# A nanobody against a Pseudomonas heavy-metal-associated domain

The nanobody covered a surface of a Pseudomonas heavy-metal-associated domain-containing protein made up of a cysteine-bearing loop, the helix that follows it, and the end of a second helix. Structures and outcomes alike were computed, so every change in binding described here is a prediction rather than a measurement.

Target sequence: MKTLNMKSLLTLLLCLPVLAWGIQRQVVEIEVRGLTCPFCVYGLSQNLNKVPGVDKAEVDLDARRARIELSPGQTPNIEQFRAIIRDAGFTPGEARVHSEELSP

Starting nanobody: QVQLQESGGGLVQPGGSLRLSCAASGSISGIYYMGWYRQAPGKQREQVATILNEGSTYYADSVKGRFTISRDNAKNTVYLQMNSLKPEDTAVYYCNANVLTRSGLFKASWGQGTQVTVSS

Modelled complex:
Amino acid sequence: MKTLNMKSLLTLLLCLPVLAWGIQRQVVEIEVRGLTCPFCVYGLSQNLNKVPGVDKAEVDLDARRARIELSPGQTPNIEQFRAIIRDAGFTPGEARVHSEELSP
Amino acid sequence: QVQLQESGGGLVQPGGSLRLSCAASGSISGIYYMGWYRQAPGKQREQVATILNEGSTYYADSVKGRFTISRDNAKNTVYLQMNSLKPEDTAVYYCNANVLTRSGLFKASWGQGTQVTVSS
Repeated sequence: MKTLNMKSLLTLLLCLPVLAWGIQRQVVEIEVRGLTCPFCVYGLSQNLNKVPGVDKAEVDLDARRARIELSPGQTPNIEQFRAIIRDAGFTPGEARVHSEELSP
Repeated sequence: QVQLQESGGGLVQPGGSLRLSCAASGSISGIYYMGWYRQAPGKQREQVATILNEGSTYYADSVKGRFTISRDNAKNTVYLQMNSLKPEDTAVYYCNANVLTRSGLFKASWGQGTQVTVSS
């Protein structure tokens, strides 16, 4: 009785690691006020993409928003992103942070 | 570093014209674009006009058809011709340059500003 139940419990525990393969990352979206010309997107994008821990940053002119995807395990520095936006000549607005799962 | 020197501001009546100039000096090879911003009291600074080294231009909707940005590459100088001026054009006008620095980052460089006042 005890040995049969212990083998069944071990089998269930061995299956749990499979569920941990889903990797999470944080994504920051920051409004960029004063972003009206297409040329101005390039420099801001390049600067954001050079920040350590950033996998990808895209600036959307129509939405006037930067979307910044962090590497797994990285915590965003919102004030650093705001400073980069200001240094490019724009005004950072509302910022949102959320997590998303990386696709294998 | 890039230094920017504006000139040409002043007092003008509605419907009048002014021409602003901005001369760039210093480490100018890193300039990606130059342009003009303006800031009225109590308002956020807004983009007015931008010109790339290759001559492509952009204008804010509020100035299209009235303002023209141009460039004299030999003098490293950008001009803003402002026609049909309105009281709402009253602001401090700032020249700016977007500059690729030695660290590989783009940074805005700013002039000190020149006052444009449109009133009767």

Numbering is sequential along each chain. Initially, the binder's CDR2 lay against target T36 to F39, and CDR1 met target C40 and Y42. CDR3 followed the target helix to K50 and also reached target D87 and A88. Each variant was compared with the parent sequence, the best design up to that point.

## Along the main helix

The first variant changed L to N at position 52, in CDR2, and predicted affinity rose. Asparagine kept leucine's contact with target F39, while binder Y33 and T50 also came against that ring. The smaller side chain may have let its neighbours settle around it. The edit was carried forward.

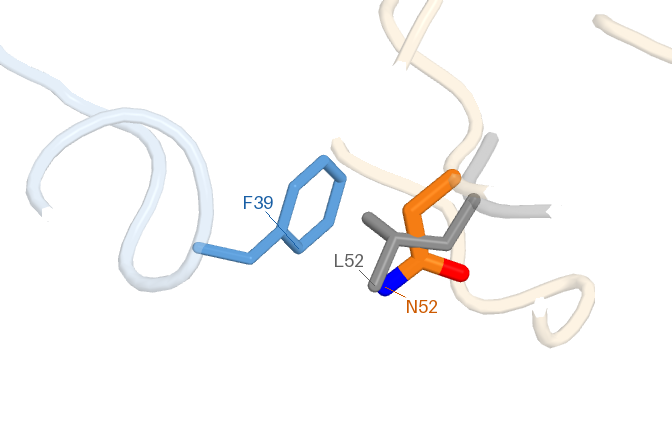
L to N at position 52 beside target F39, with the old side chain gray, the new one orange and the target's residues blue. These views use one predicted model apiece and draw its polar contacts as dashes; the text counts only contacts that most of the models share.

Changing L to P at position 105, in CDR3, was predicted to be very damaging. Leucine had rested against target N47 and K50, and the variant could not be placed reliably. Proline restricts the backbone and may have distorted the loop.

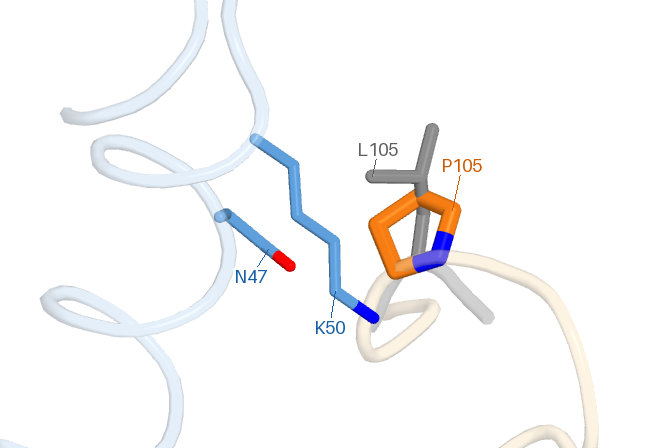
L to P at position 105, with target N47 and K50.

An edit of S to I at position 56, in CDR2, was predicted to be tolerated, leaving binding about the same. Isoleucine lay against target F39, which serine had only grazed. The fuller contact brought no evident benefit, and serine stayed.

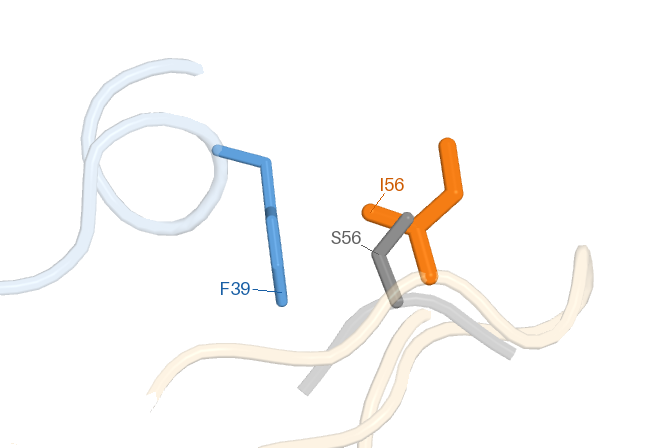
S to I at position 56, with target F39.

A variant combining Y to N at position 33, in CDR1, with L to I at position 105 was predicted to bind more weakly. Position 33 now only brushed target F39 and C40, as did position 105 with target N47 and K50. Looser packing at either site could have outweighed a new contact between binder T50 and target C37.

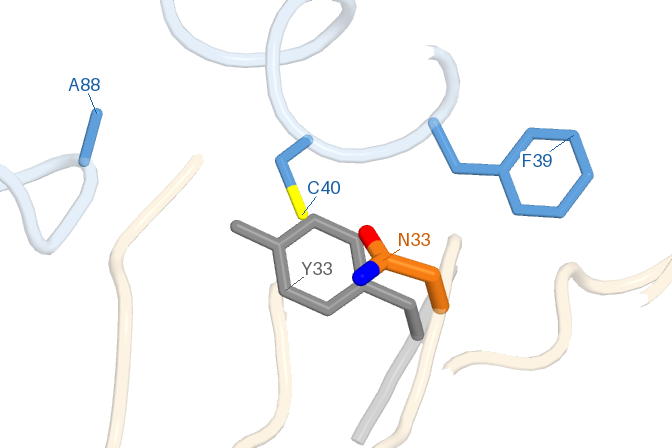
Y to N at position 33, with target F39, C40 and A88.

## The cysteine loop and the helix face

With T to D at position 50 and Y to L at position 58, both in CDR2, predicted affinity fell. Threonine had touched target F39, while tyrosine had spanned target T36 to F39 and hydrogen-bonded to the T36 backbone. No dependable arrangement emerged. A charge beside a nonpolar patch and the loss of the broad ring were both plausible causes.

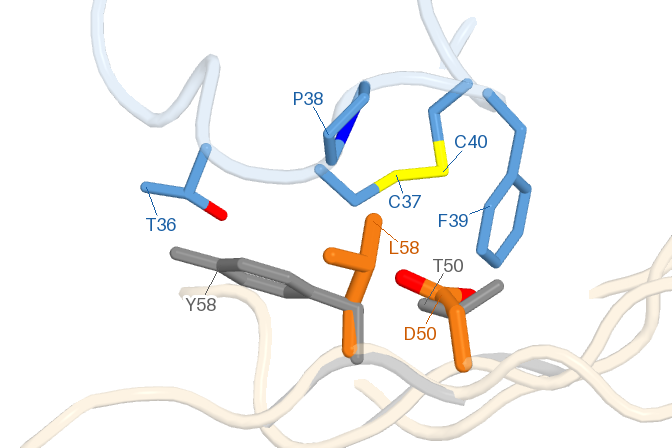
Y to L at position 58 and T to D at position 50, overlaid on the parent's pose beside target T36 to C40.

Pairing L to P at position 100 with L to P at position 105 was predicted to be very harmful. Binder L100 had made no lasting target contact, whereas L105 had met target N47 and K50. The variant's placement was uncertain. Proline at 105 had already done comparable harm alone, so the effect at 100 remained unknown.

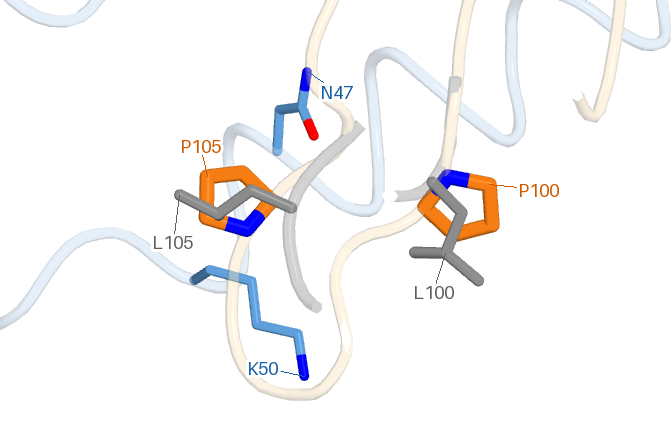
L to P at positions 105 and 100, with target N47 and K50.

The variant with Y to A at position 32, in CDR1, and Y to E at position 58 was predicted to bind far worse. It removed the rings that had met target Y42 and the T36 to F39 stretch, and yielded no trustworthy complex. Neither a methyl group nor a flexible acid seemed likely to replace that aromatic surface.

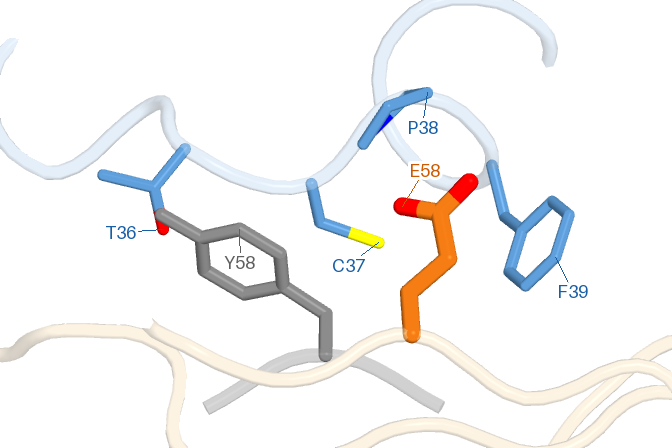
Y to E at position 58, with target T36, C37, P38 and F39.

After Y to L at position 33 and F to W at position 106, in CDR3, predicted affinity fell. Tyrosine had covered target F39 and C40. Phenylalanine had lain across target Y42, G43 and Q46, its backbone hydrogen-bonded to N47. Without a reliable model of the new contacts, neither edit could be singled out.

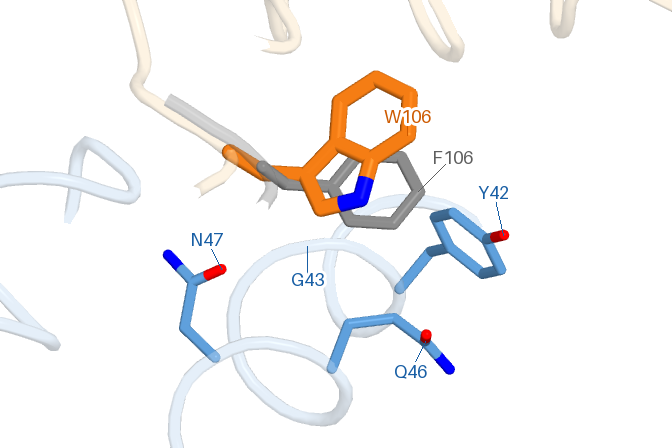
F to W at position 106, with target Y42, G43, Q46 and N47.

Combining G to R at position 104, in CDR3, with F to W at position 106 was predicted to be harmful. Arginine's backbone hydrogen-bonded to target K50, which glycine had scarcely reached, and tryptophan preserved phenylalanine's contacts. However, binder W110 lost its contact with target G89, hinting that the added bulk had shifted this part of the binder.

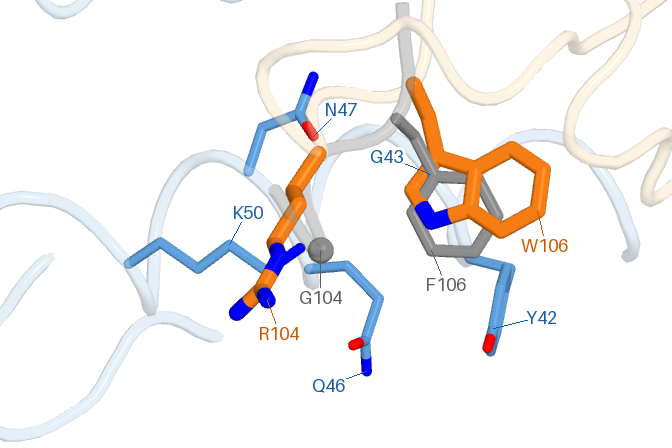
F to W at position 106 and G to R at position 104, with target Y42, G43, Q46, N47 and K50.

A variant carrying Y to N at position 33 and Y to D at position 58 was predicted to bind much more weakly. Together the tyrosines had covered target T36 to C40, and no convincing bound arrangement was found without them. Short polar side chains probably suited this largely nonpolar stretch poorly.

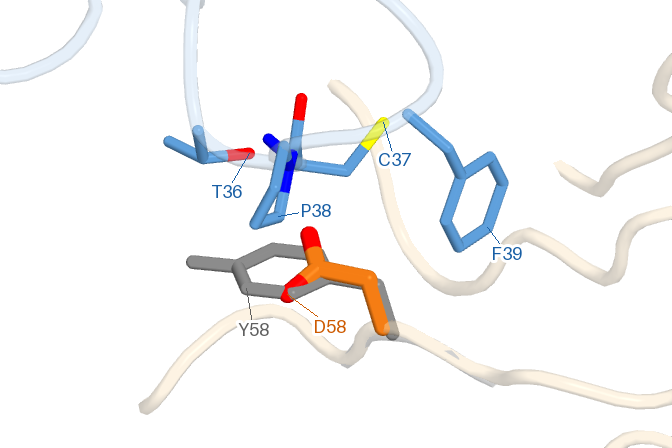
Y to D at position 58, overlaid on the parent's pose beside target T36 to F39.

With T to M at position 50 and G to F at position 104, predicted affinity rose sharply. Where threonine had met only target F39, methionine also reached C37 and C40, a plausible match for its flexible, nonpolar side chain. The backbone of binder F104 hydrogen-bonded to target K50, although binder L105 lost contact with that lysine.

New hydrogen bonds also joined binder R45 to the target G89 backbone, binder Q47 to the target T36 backbone, and binder Y58 to target T36. The K50 bond had appeared in the unsuccessful arginine variant too, which pointed toward methionine, but neither edit was tested alone. Both entered the parent sequence.

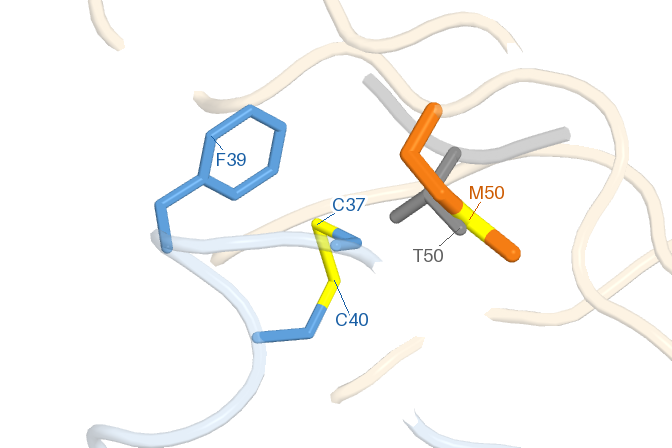
T to M at position 50, with target C37, F39 and C40.

## CDR1 and CDR3 across the two helices

Changing Y to R at position 33 and L to N at position 105 was predicted to be severely damaging. Tyrosine had contacted target F39 and C40, and leucine target N47. The variant had no well-defined position on the target, perhaps because both edits put strongly polar groups where less polar ones had packed.

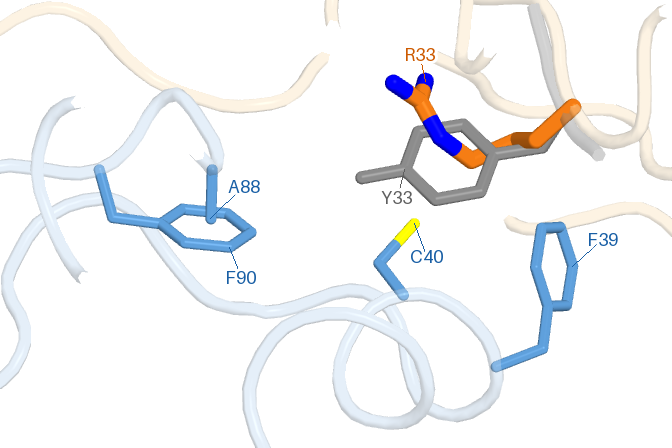
Y to R at position 33, overlaid on the parent's pose beside target F39, C40, A88 and F90.

The variant with F to D at position 106 and A to S at position 108 was predicted to bind far worse. Aspartate kept none of phenylalanine's helix contacts. Serine hydrogen-bonded to the target D87 backbone, replacing alanine's backbone-to-backbone bond. Binder R45, Q47 and F104 lost hydrogen bonds, while binder Y32 gained contact with target F39, and binder Y37 with target A88 and G89. This suggested that the nanobody had shifted, possibly for lack of its aromatic anchor.

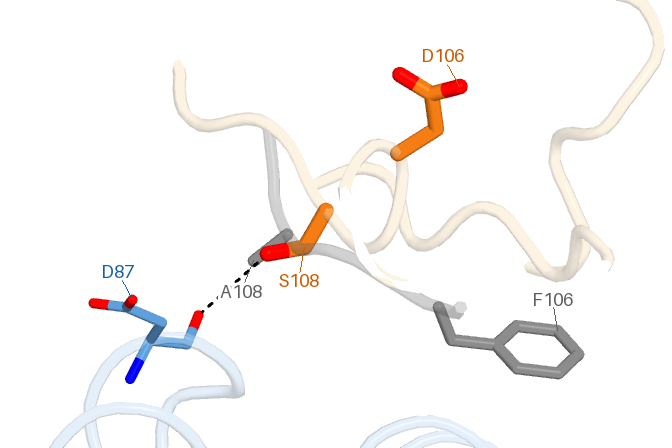
F to D at position 106 and A to S at position 108 near target D87, with the parent overlaid on the variant's pose.

Following Y to K at position 32 and Y to F at position 33, predicted affinity fell steeply. Lysine lost the contact with target Y42, whereas phenylalanine still met target F39 and C40. Binder R45 lost its bond to target G89, and binder S56 parted from target F39. The added positive charge or the missing hydroxyl at 33 might have been responsible.

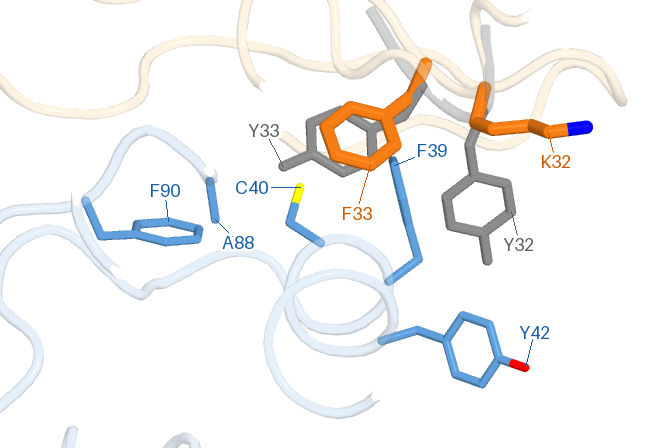
Y to F at position 33 and Y to K at position 32, with target F39, C40, Y42, A88 and F90.

On its own, Y to K at position 33 was predicted to be very harmful. The ring against target F39 and C40 was gone, and the complex could not be modelled with confidence. This isolated position 33 and suggested that a flexible, charged side chain was a poor substitute there.

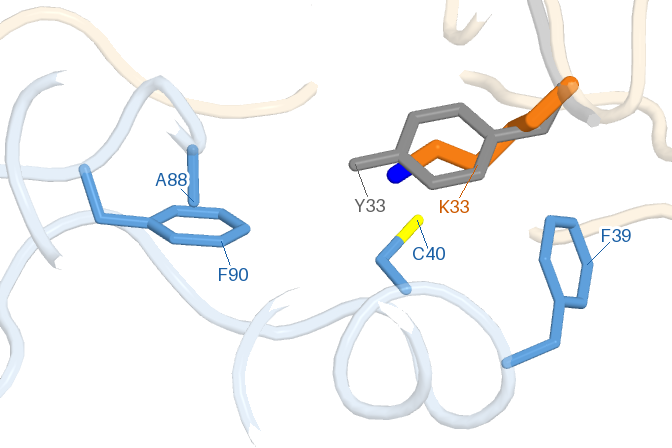
Y to K at position 33, overlaid on the parent's pose beside target F39, C40, A88 and F90.

A variant joining Y to D at position 32 with N to L at position 98, in CDR3, was predicted to bind more tightly. Aspartate gave up the contact with target Y42, while leucine settled against target A88, which asparagine had only skimmed. Nonpolar packing against alanine offered a likely explanation, though the edits were not separated. Both were kept.

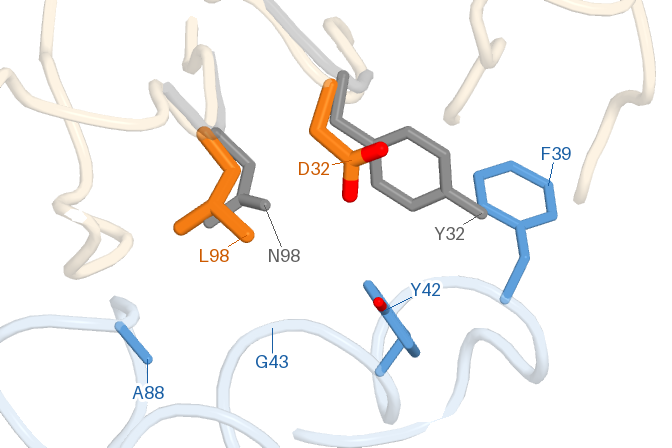
N to L at position 98 and Y to D at position 32, with target F39, Y42, G43 and A88.

## The interface as a whole

The best design carried D32, M50, N52, L98 and F104, and was predicted to bind far better than the starting nanobody, with a confidently modelled interface.

Final nanobody: QVQLQESGGGLVQPGGSLRLSCAASGSISGIDYMGWYRQAPGKQREQVAMINNEGSTYYADSVKGRFTISRDNAKNTVYLQMNSLKPEDTAVYYCNALVLTRSFLFKASWGQGTQVTVSS

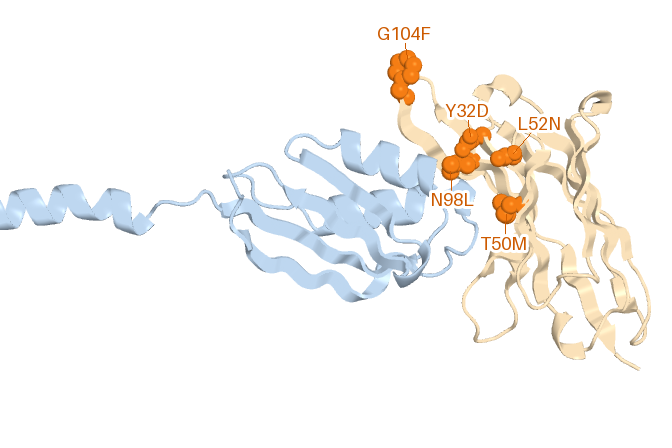
The final complex, with the target pale blue, the binder pale orange and side chains that differ from the start as orange spheres.

The predictions favored aromatic and nonpolar cover for target C37, F39 and C40, supplied by binder Y33, M50 and Y58, with the smaller N52 alongside. Binder Q47 and Y58 added hydrogen bonds at target T36. In CDR3, they favored phenylalanine at 106 against the main helix, leucine at 105 beside target N47, and leucine at 98 against target A88. The backbones of binder F104, F106 and A108 supplied further hydrogen bonds.

The ring at binder position 32 was dispensable, at least alongside L98, and extra bulk at 56 added nothing. The predictions argued most directly against proline at 105 and lysine at 33. Every variant that replaced binder Y33, Y58 or F106 was predicted to bind worse, even with another aromatic residue, although most of that evidence came from paired edits.